# Reading an antibody interface with HicB, change by change

The target is the HicB protein from Cyanophyceae, possibly one domain of it: MQYKGYEAVIEYDENDRLFFGRVINIEDIIVFDGLSVDELEQAFKTVIEQYLTDCQTLNKNPNQPTYSLSSHER

The starting binder is an antibody Fv: VH: QVQLVQSGAEVKKPGASVKVSCKASGYTFGYDPMNWMRQAPGQGLEWMGWISLYSGIIKYADKFQGRVTFTLDTSISTAYMELSRLRSDDTAVYYCARLNNIKGGEAYWGQGTLVTVSS VL: DVVMTQSPLSLPVTLGQPASISCRSSQSLLYPNGSNFLHWYLQKPGQSPQLLIYKASNRASGVPDRFSGSGSGTDFTLKISRVEAEDVGVYYCMQDIGASHTFGQGTKLEIK

The site combines strands bearing F20, R22, V31 and D33, a largely acidic loop around E27 and I29, and a helix carrying Y51 and D54. Target residues have no prefix. Binder residues take H: or L: for the heavy or light chain, each numbered sequentially.

All structures and outcomes here are computed predictions, not measurements. Each mutant is made from, and compared with, the parent sequence, meaning the best design so far.

## H:W50→V and H:K59→R

H:W50 rests against F20 and D33, while H:K59 forms salt bridges with D13 and D16. Changing both is predicted to be severely damaging, and no reliable pose emerges. Arginine keeps the charge, so losing the broad tryptophan ring is the likelier cause, though neither change is tested alone.

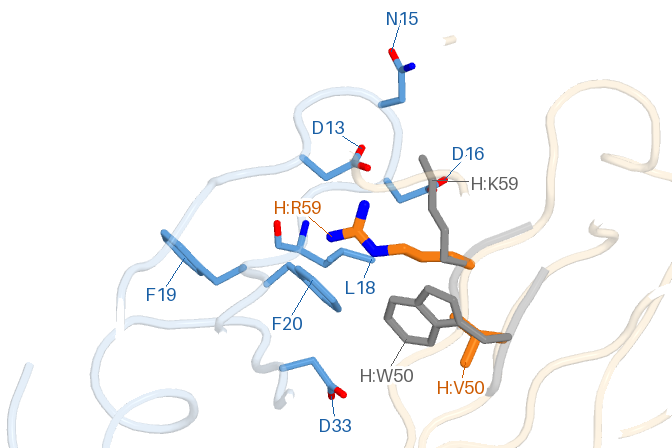
H:W50→V and H:K59→R are laid onto the parent pose near D13, D16, F20 and D33, with old side chains gray, new ones orange and target residues blue. The close-ups each come from a single predicted structure, whose polar contacts are dashed; a bond that most other predictions lack is treated as absent in the text.

## H:N101→L and L:Y31→G

H:N101 grazes I29, and L:Y31 covers V9 and I24. This mutant is far inferior by the score. Its placement is too uncertain to read contacts from, but glycine plausibly leaves that hydrophobic patch uncovered.

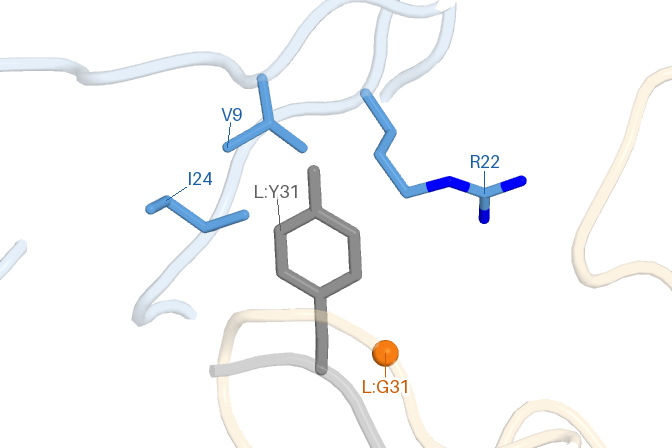
L:Y31→G is shown with V9, R22 and I24.

## H:K103→L and L:F37→L

H:K103 pairs with the charge of D54, and L:F37 lies against R22. The mutant outperforms in silico and becomes the parent sequence. H:L103 now meets Y51, while L:L37 still touches R22. Nonpolar contact with the ring may be worth more than a salt bridge competing with water, although either change could supply the gain.

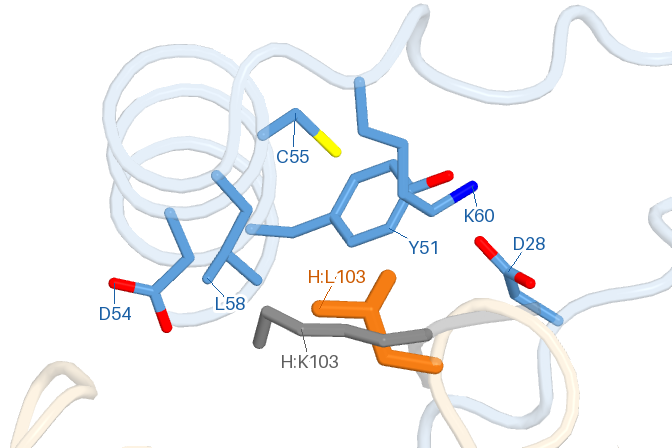
H:K103→L is shown with Y51, D54 and L58.

## H:Y31→N and H:L103→N

H:Y31 lies along V47, Q50 and D54, hydrogen-bonding to the last two, and H:L103 contacts Y51. The changes are predicted to be harmful and are dropped. H:N31 keeps only a bond to D54, H:N103 merely brushes its neighbours, and light-chain contacts with E27 and I29 are lost. Small polar side chains probably cover the helix less well.

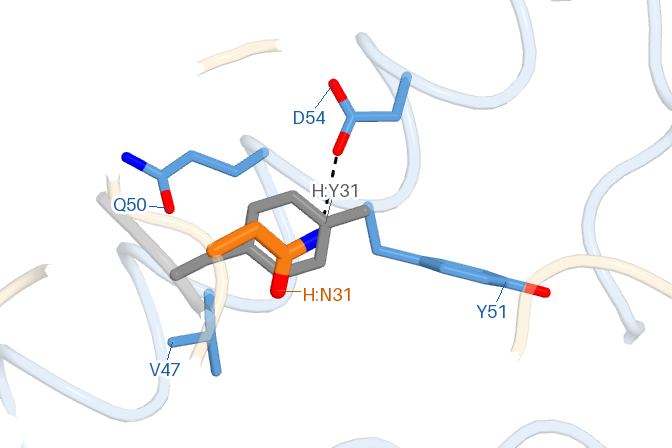
H:Y31→N is shown with V47, Q50 and D54.

## H:D32→G and L:N58→K

H:D32 has no stable partner, and L:N58 only just reaches E27. The pair is predicted to be advantageous and is carried forward. L:K58 forms a salt bridge with E27, and H:G32 skims V31. Both changes make the binder less negative, which may suit this acidic surface.

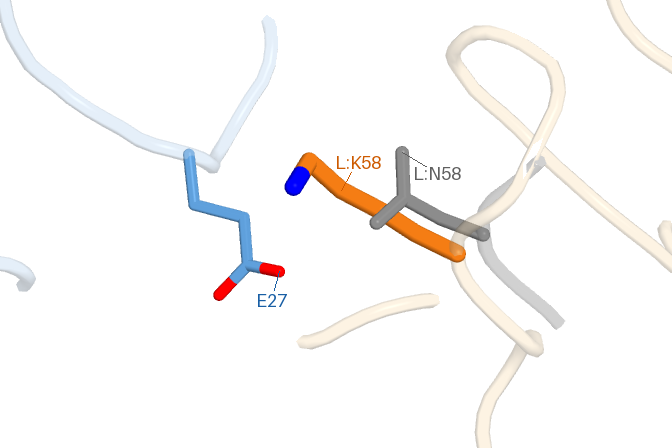
L:N58→K is shown with E27.

## L:N33→D

In the first light-chain loop, L:N33 touches I24 and hydrogen-bonds to its backbone. This single change is predicted to strengthen binding and joins the parent sequence. Aspartate stays against I24 but bonds to the backbone of N25, perhaps because a carboxylate is a good acceptor for a backbone NH.

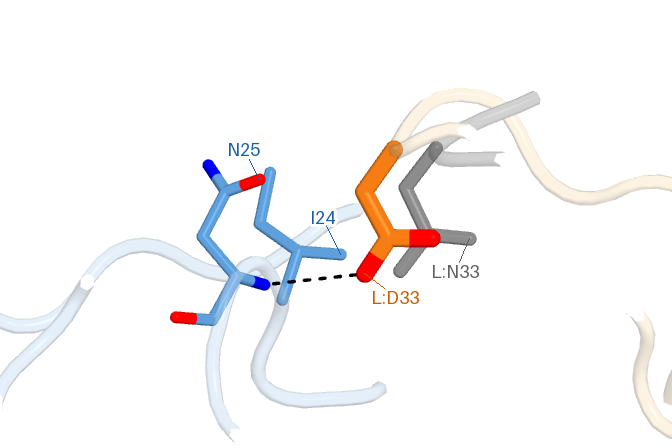
L:N33→D is shown with I24 and N25.

## H:I58→V and L:Y31→K

H:I58 grazes L18, whereas L:Y31 contacts V9, R22 and I24 and hydrogen-bonds to E11. The mutant underperforms in silico and is set aside. H:V58 makes no lasting contact, and L:K31 offers only a salt bridge to E11. Charge pairing apparently cannot replace the ring's packing.

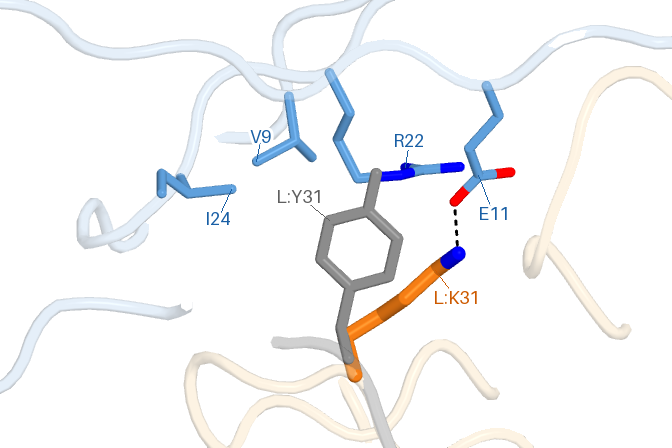
L:Y31→K is shown with V9, E11, R22 and I24.

## H:G32→V and L:G98→I

Both glycines touch the target lightly, H:G32 at V31 and L:G98 at E11, F20 and R22. Enlarging them is predicted to weaken binding, so both stay. Neither new side chain finds a steady partner, and H:W50 loses D33. These loops may need glycine's small size or backbone freedom.

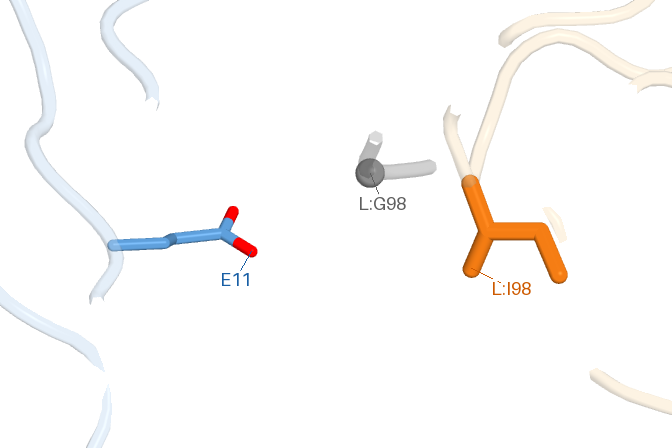
L:G98→I is shown with E11.

## H:K59→Y and L:K55→I

H:K59 pairs with D13 and D16, while L:K55 bonds to the backbone of I26 and E27 and touches I29. Replacing both lysines is predicted to be very harmful. H:Y59 rests on D16 and L:I55 on I29, but the salt bridges and hydrogen bonds vanish, which likely explains the drop.

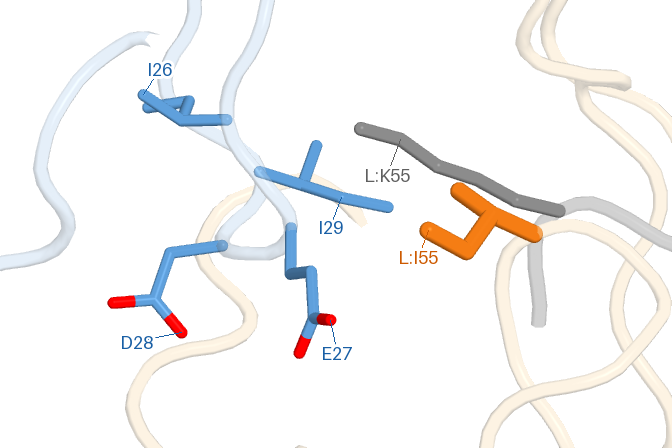
L:K55→I is shown with I26, E27 and I29.

## H:Y31→F

In the current parent sequence, H:Y31 sits against T46, V47 and Q50. Removing its hydroxyl is predicted to be harmless, though without a gain it is not kept. Phenylalanine contacts V47, Q50 and Y51, and H:N101 picks up I30 and V31. The hydroxyl appears dispensable.

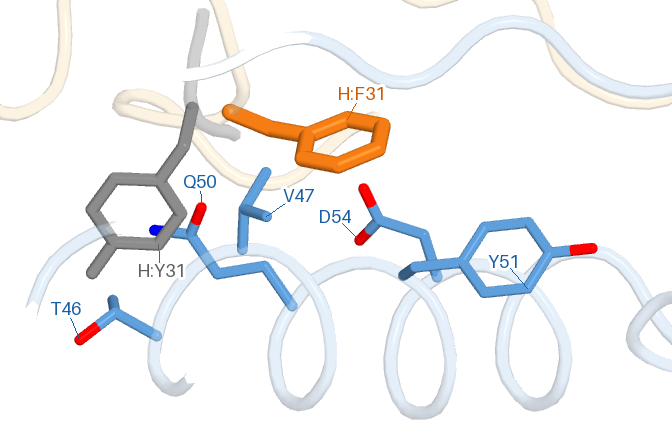
H:Y31→F is shown with T46, V47, Q50 and Y51.

## H:T28→N and L:H39→F

H:T28 has only a glancing contact with D54, as does L:H39 with I29. The mutant is about level by the score, and the parent sequence stands. H:N28 hydrogen-bonds to Q50 and L:F39 settles against I29. The contacts do not explain why these additions bring no benefit.

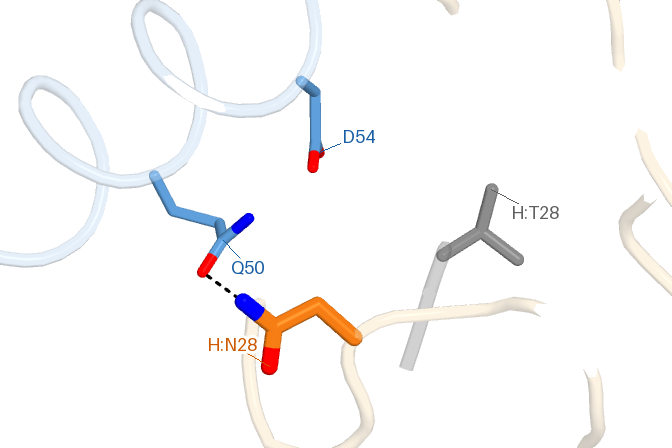
H:T28→N is shown with Q50 and D54, the old binder laid onto the new pose.

## H:I57→L and H:I102→Y

H:I57 spans D33, G34 and L35, and H:I102 holds I29 through packing and a bond between backbones. The changes are predicted to be damaging and are discarded. H:L57 keeps the same partners, while H:Y102 leaves I29 for I30, Y51 and a bond to D54. Tyrosine's bulk or leucine's different branching may fit less well.

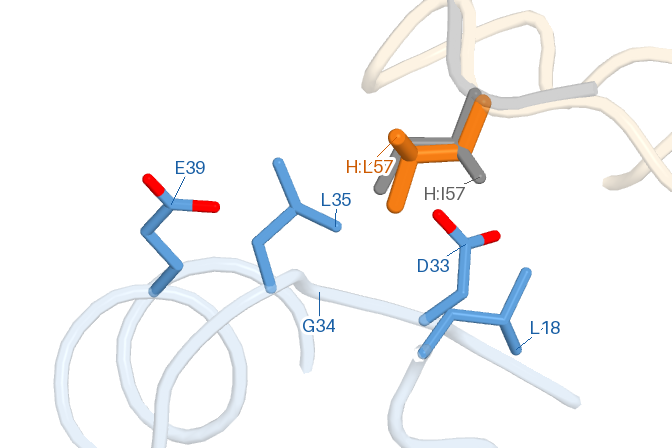
H:I57→L is shown with D33, G34 and L35.

## H:N100→W

H:N100, in the third heavy-chain loop, lies against V31. Tryptophan is predicted to be tolerated, with no gain, and is not adopted. It reaches both I29 and V31, but H:I102 loses I29 and H:G104 loses its bond to D28. The gains and losses seem to cancel.

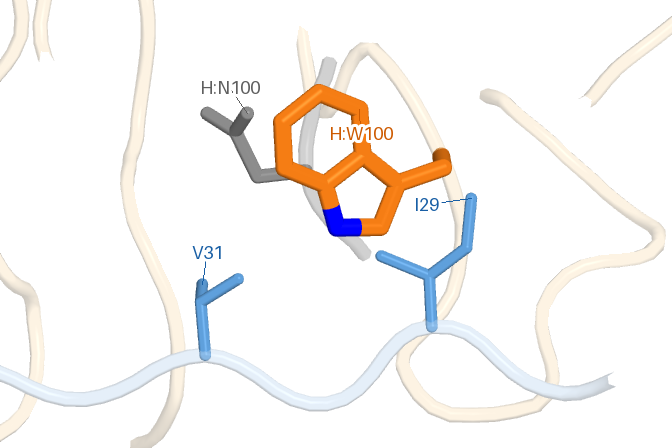
H:N100→W is shown with I29 and V31, the old binder laid onto the new pose.

## L:H39→N and L:G98→I

L:H39 skims I29, and L:G98 sits lightly by E11, F20 and R22. This mutant is inferior by the score. Neither replacement holds a contact, although L:Y54 gains I29. Two unfavourable mutants now share L:G98→I, which casts suspicion on it without isolating it.

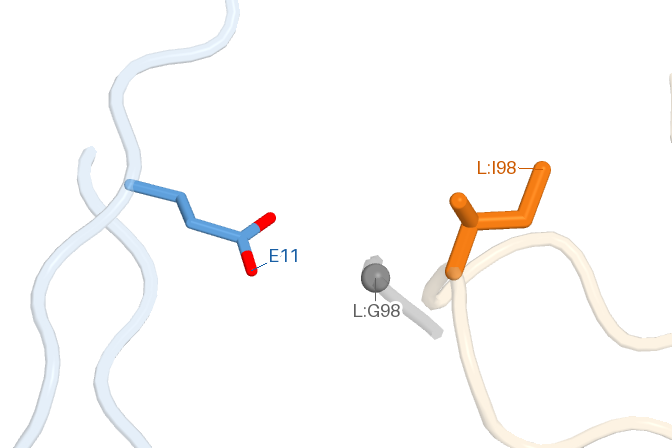
L:G98→I is shown beside E11.

## H:E106→K and L:K58→N

H:E106 forms a salt bridge with K60, and L:K58 another with E27. The mutant performs about equally in silico, leaving the parent sequence in place. Both bridges disappear, though L:N58 still touches E27 and L:K55 gains a bond to the backbone of D28. Neither bridge looks essential, so the earlier gain cannot simply be credited to the one at E27.

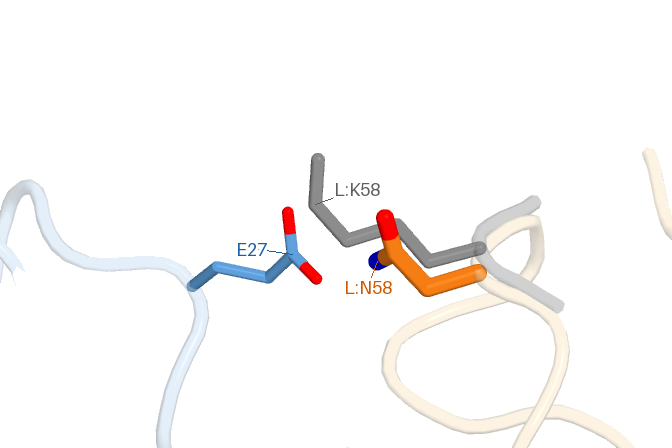
L:K58→N is shown with E27.

## H:N100→V and H:I102→H

H:N100 contacts V31, and H:I102 lies against I29, bonded backbone to backbone. The pair is predicted to be harmless but is not carried forward. H:V100 takes over I29, while H:H102 meets Y51 and bonds to D54. This loop can apparently redistribute its contacts at little cost.

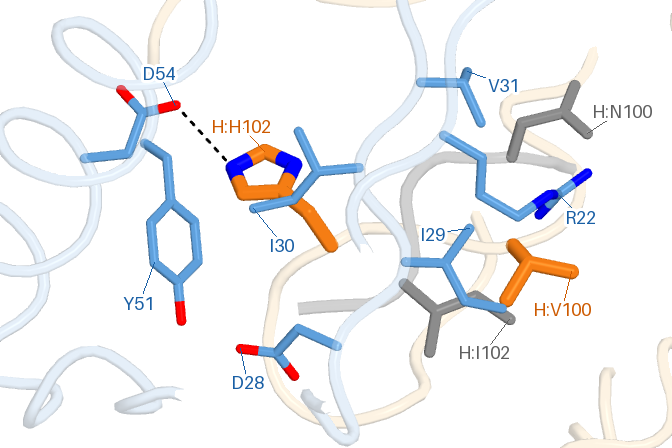
H:N100→V and H:I102→H are shown with I29, V31, Y51 and D54.

## H:E106→I and L:P32→V

H:E106 pairs with K60, and L:P32 rests on V9. The changes are predicted to be tolerated, and the parent sequence stays. H:I106 loses steady contact, while L:V32 keeps V9. Again the K60 bridge seems to add little.

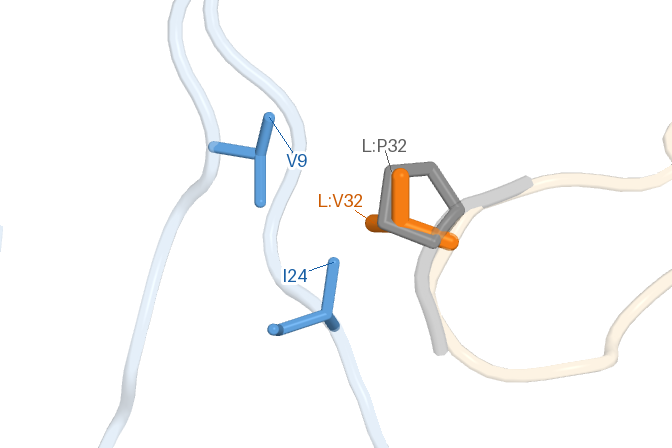
L:P32→V is shown with V9 and I24.

## H:Y31→S

H:Y31 covers T46, V47 and Q50 on the helix. Serine is predicted to leave binding about unchanged and is not kept. It touches only Q50, but H:L103 gains D54 and C55, and the backbone bond to I29 passes from H:I102 to H:N101. The ring seems optional, which points to H:L103→N as the likelier problem in the double asparagine mutant.

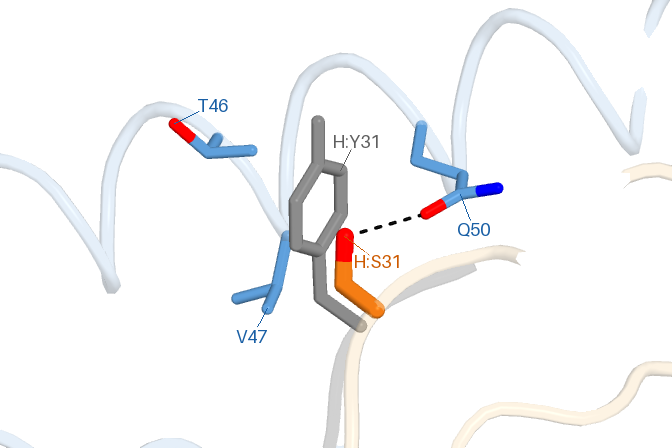
H:Y31→S is shown with T46, V47 and Q50.

## The resulting design and what HicB wants

The best design carries H:D32→G, H:K103→L, L:N33→D, L:F37→L and L:N58→K. It is far superior to the start by the score, and its interface is modelled with confidence.

Its sequence is: VH: QVQLVQSGAEVKKPGASVKVSCKASGYTFGYGPMNWMRQAPGQGLEWMGWISLYSGIIKYADKFQGRVTFTLDTSISTAYMELSRLRSDDTAVYYCARLNNILGGEAYWGQGTLVTVSS VL: DVVMTQSPLSLPVTLGQPASISCRSSQSLLYPDGSNLLHWYLQKPGQSPQLLIYKASKRASGVPDRFSGSGSGTDFTLKISRVEAEDVGVYYCMQDIGASHTFGQGTKLEIK

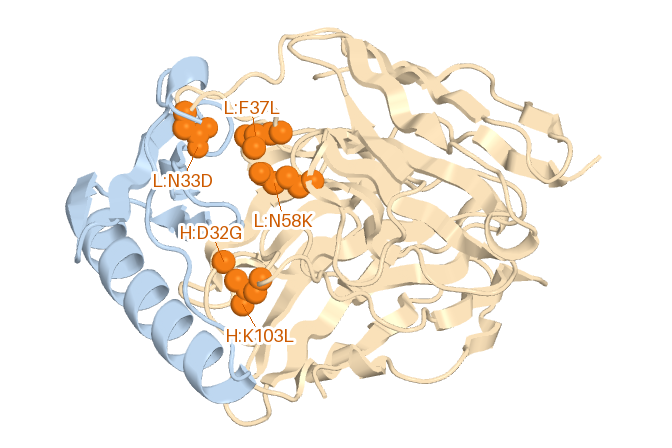
The final complex shows the target in pale blue, the binder in pale orange and side chains that differ from the start as orange spheres.

The predictions favour aromatic rings on the strands, with H:W50 at F20 and L:Y31 at V9 and nearby I24, and a nonpolar H:L103 against Y51. They favour lysines at H:59, facing D13 and D16, and at L:55, facing the backbone of I26 and E27. Aspartate at L:33 is the only gain traced to a single change, so the other preferences are inferred from pairs. H:S52 and H:S55 bond to D33, and L:D96 pairs with R22, but these go untested.

H:31, H:100 and H:106 accept varied side chains. The predictions argue against shrinking H:W50 or L:Y31, replacing both key lysines with uncharged residues, crowding L:G98, or combining H:L57 with H:Y102.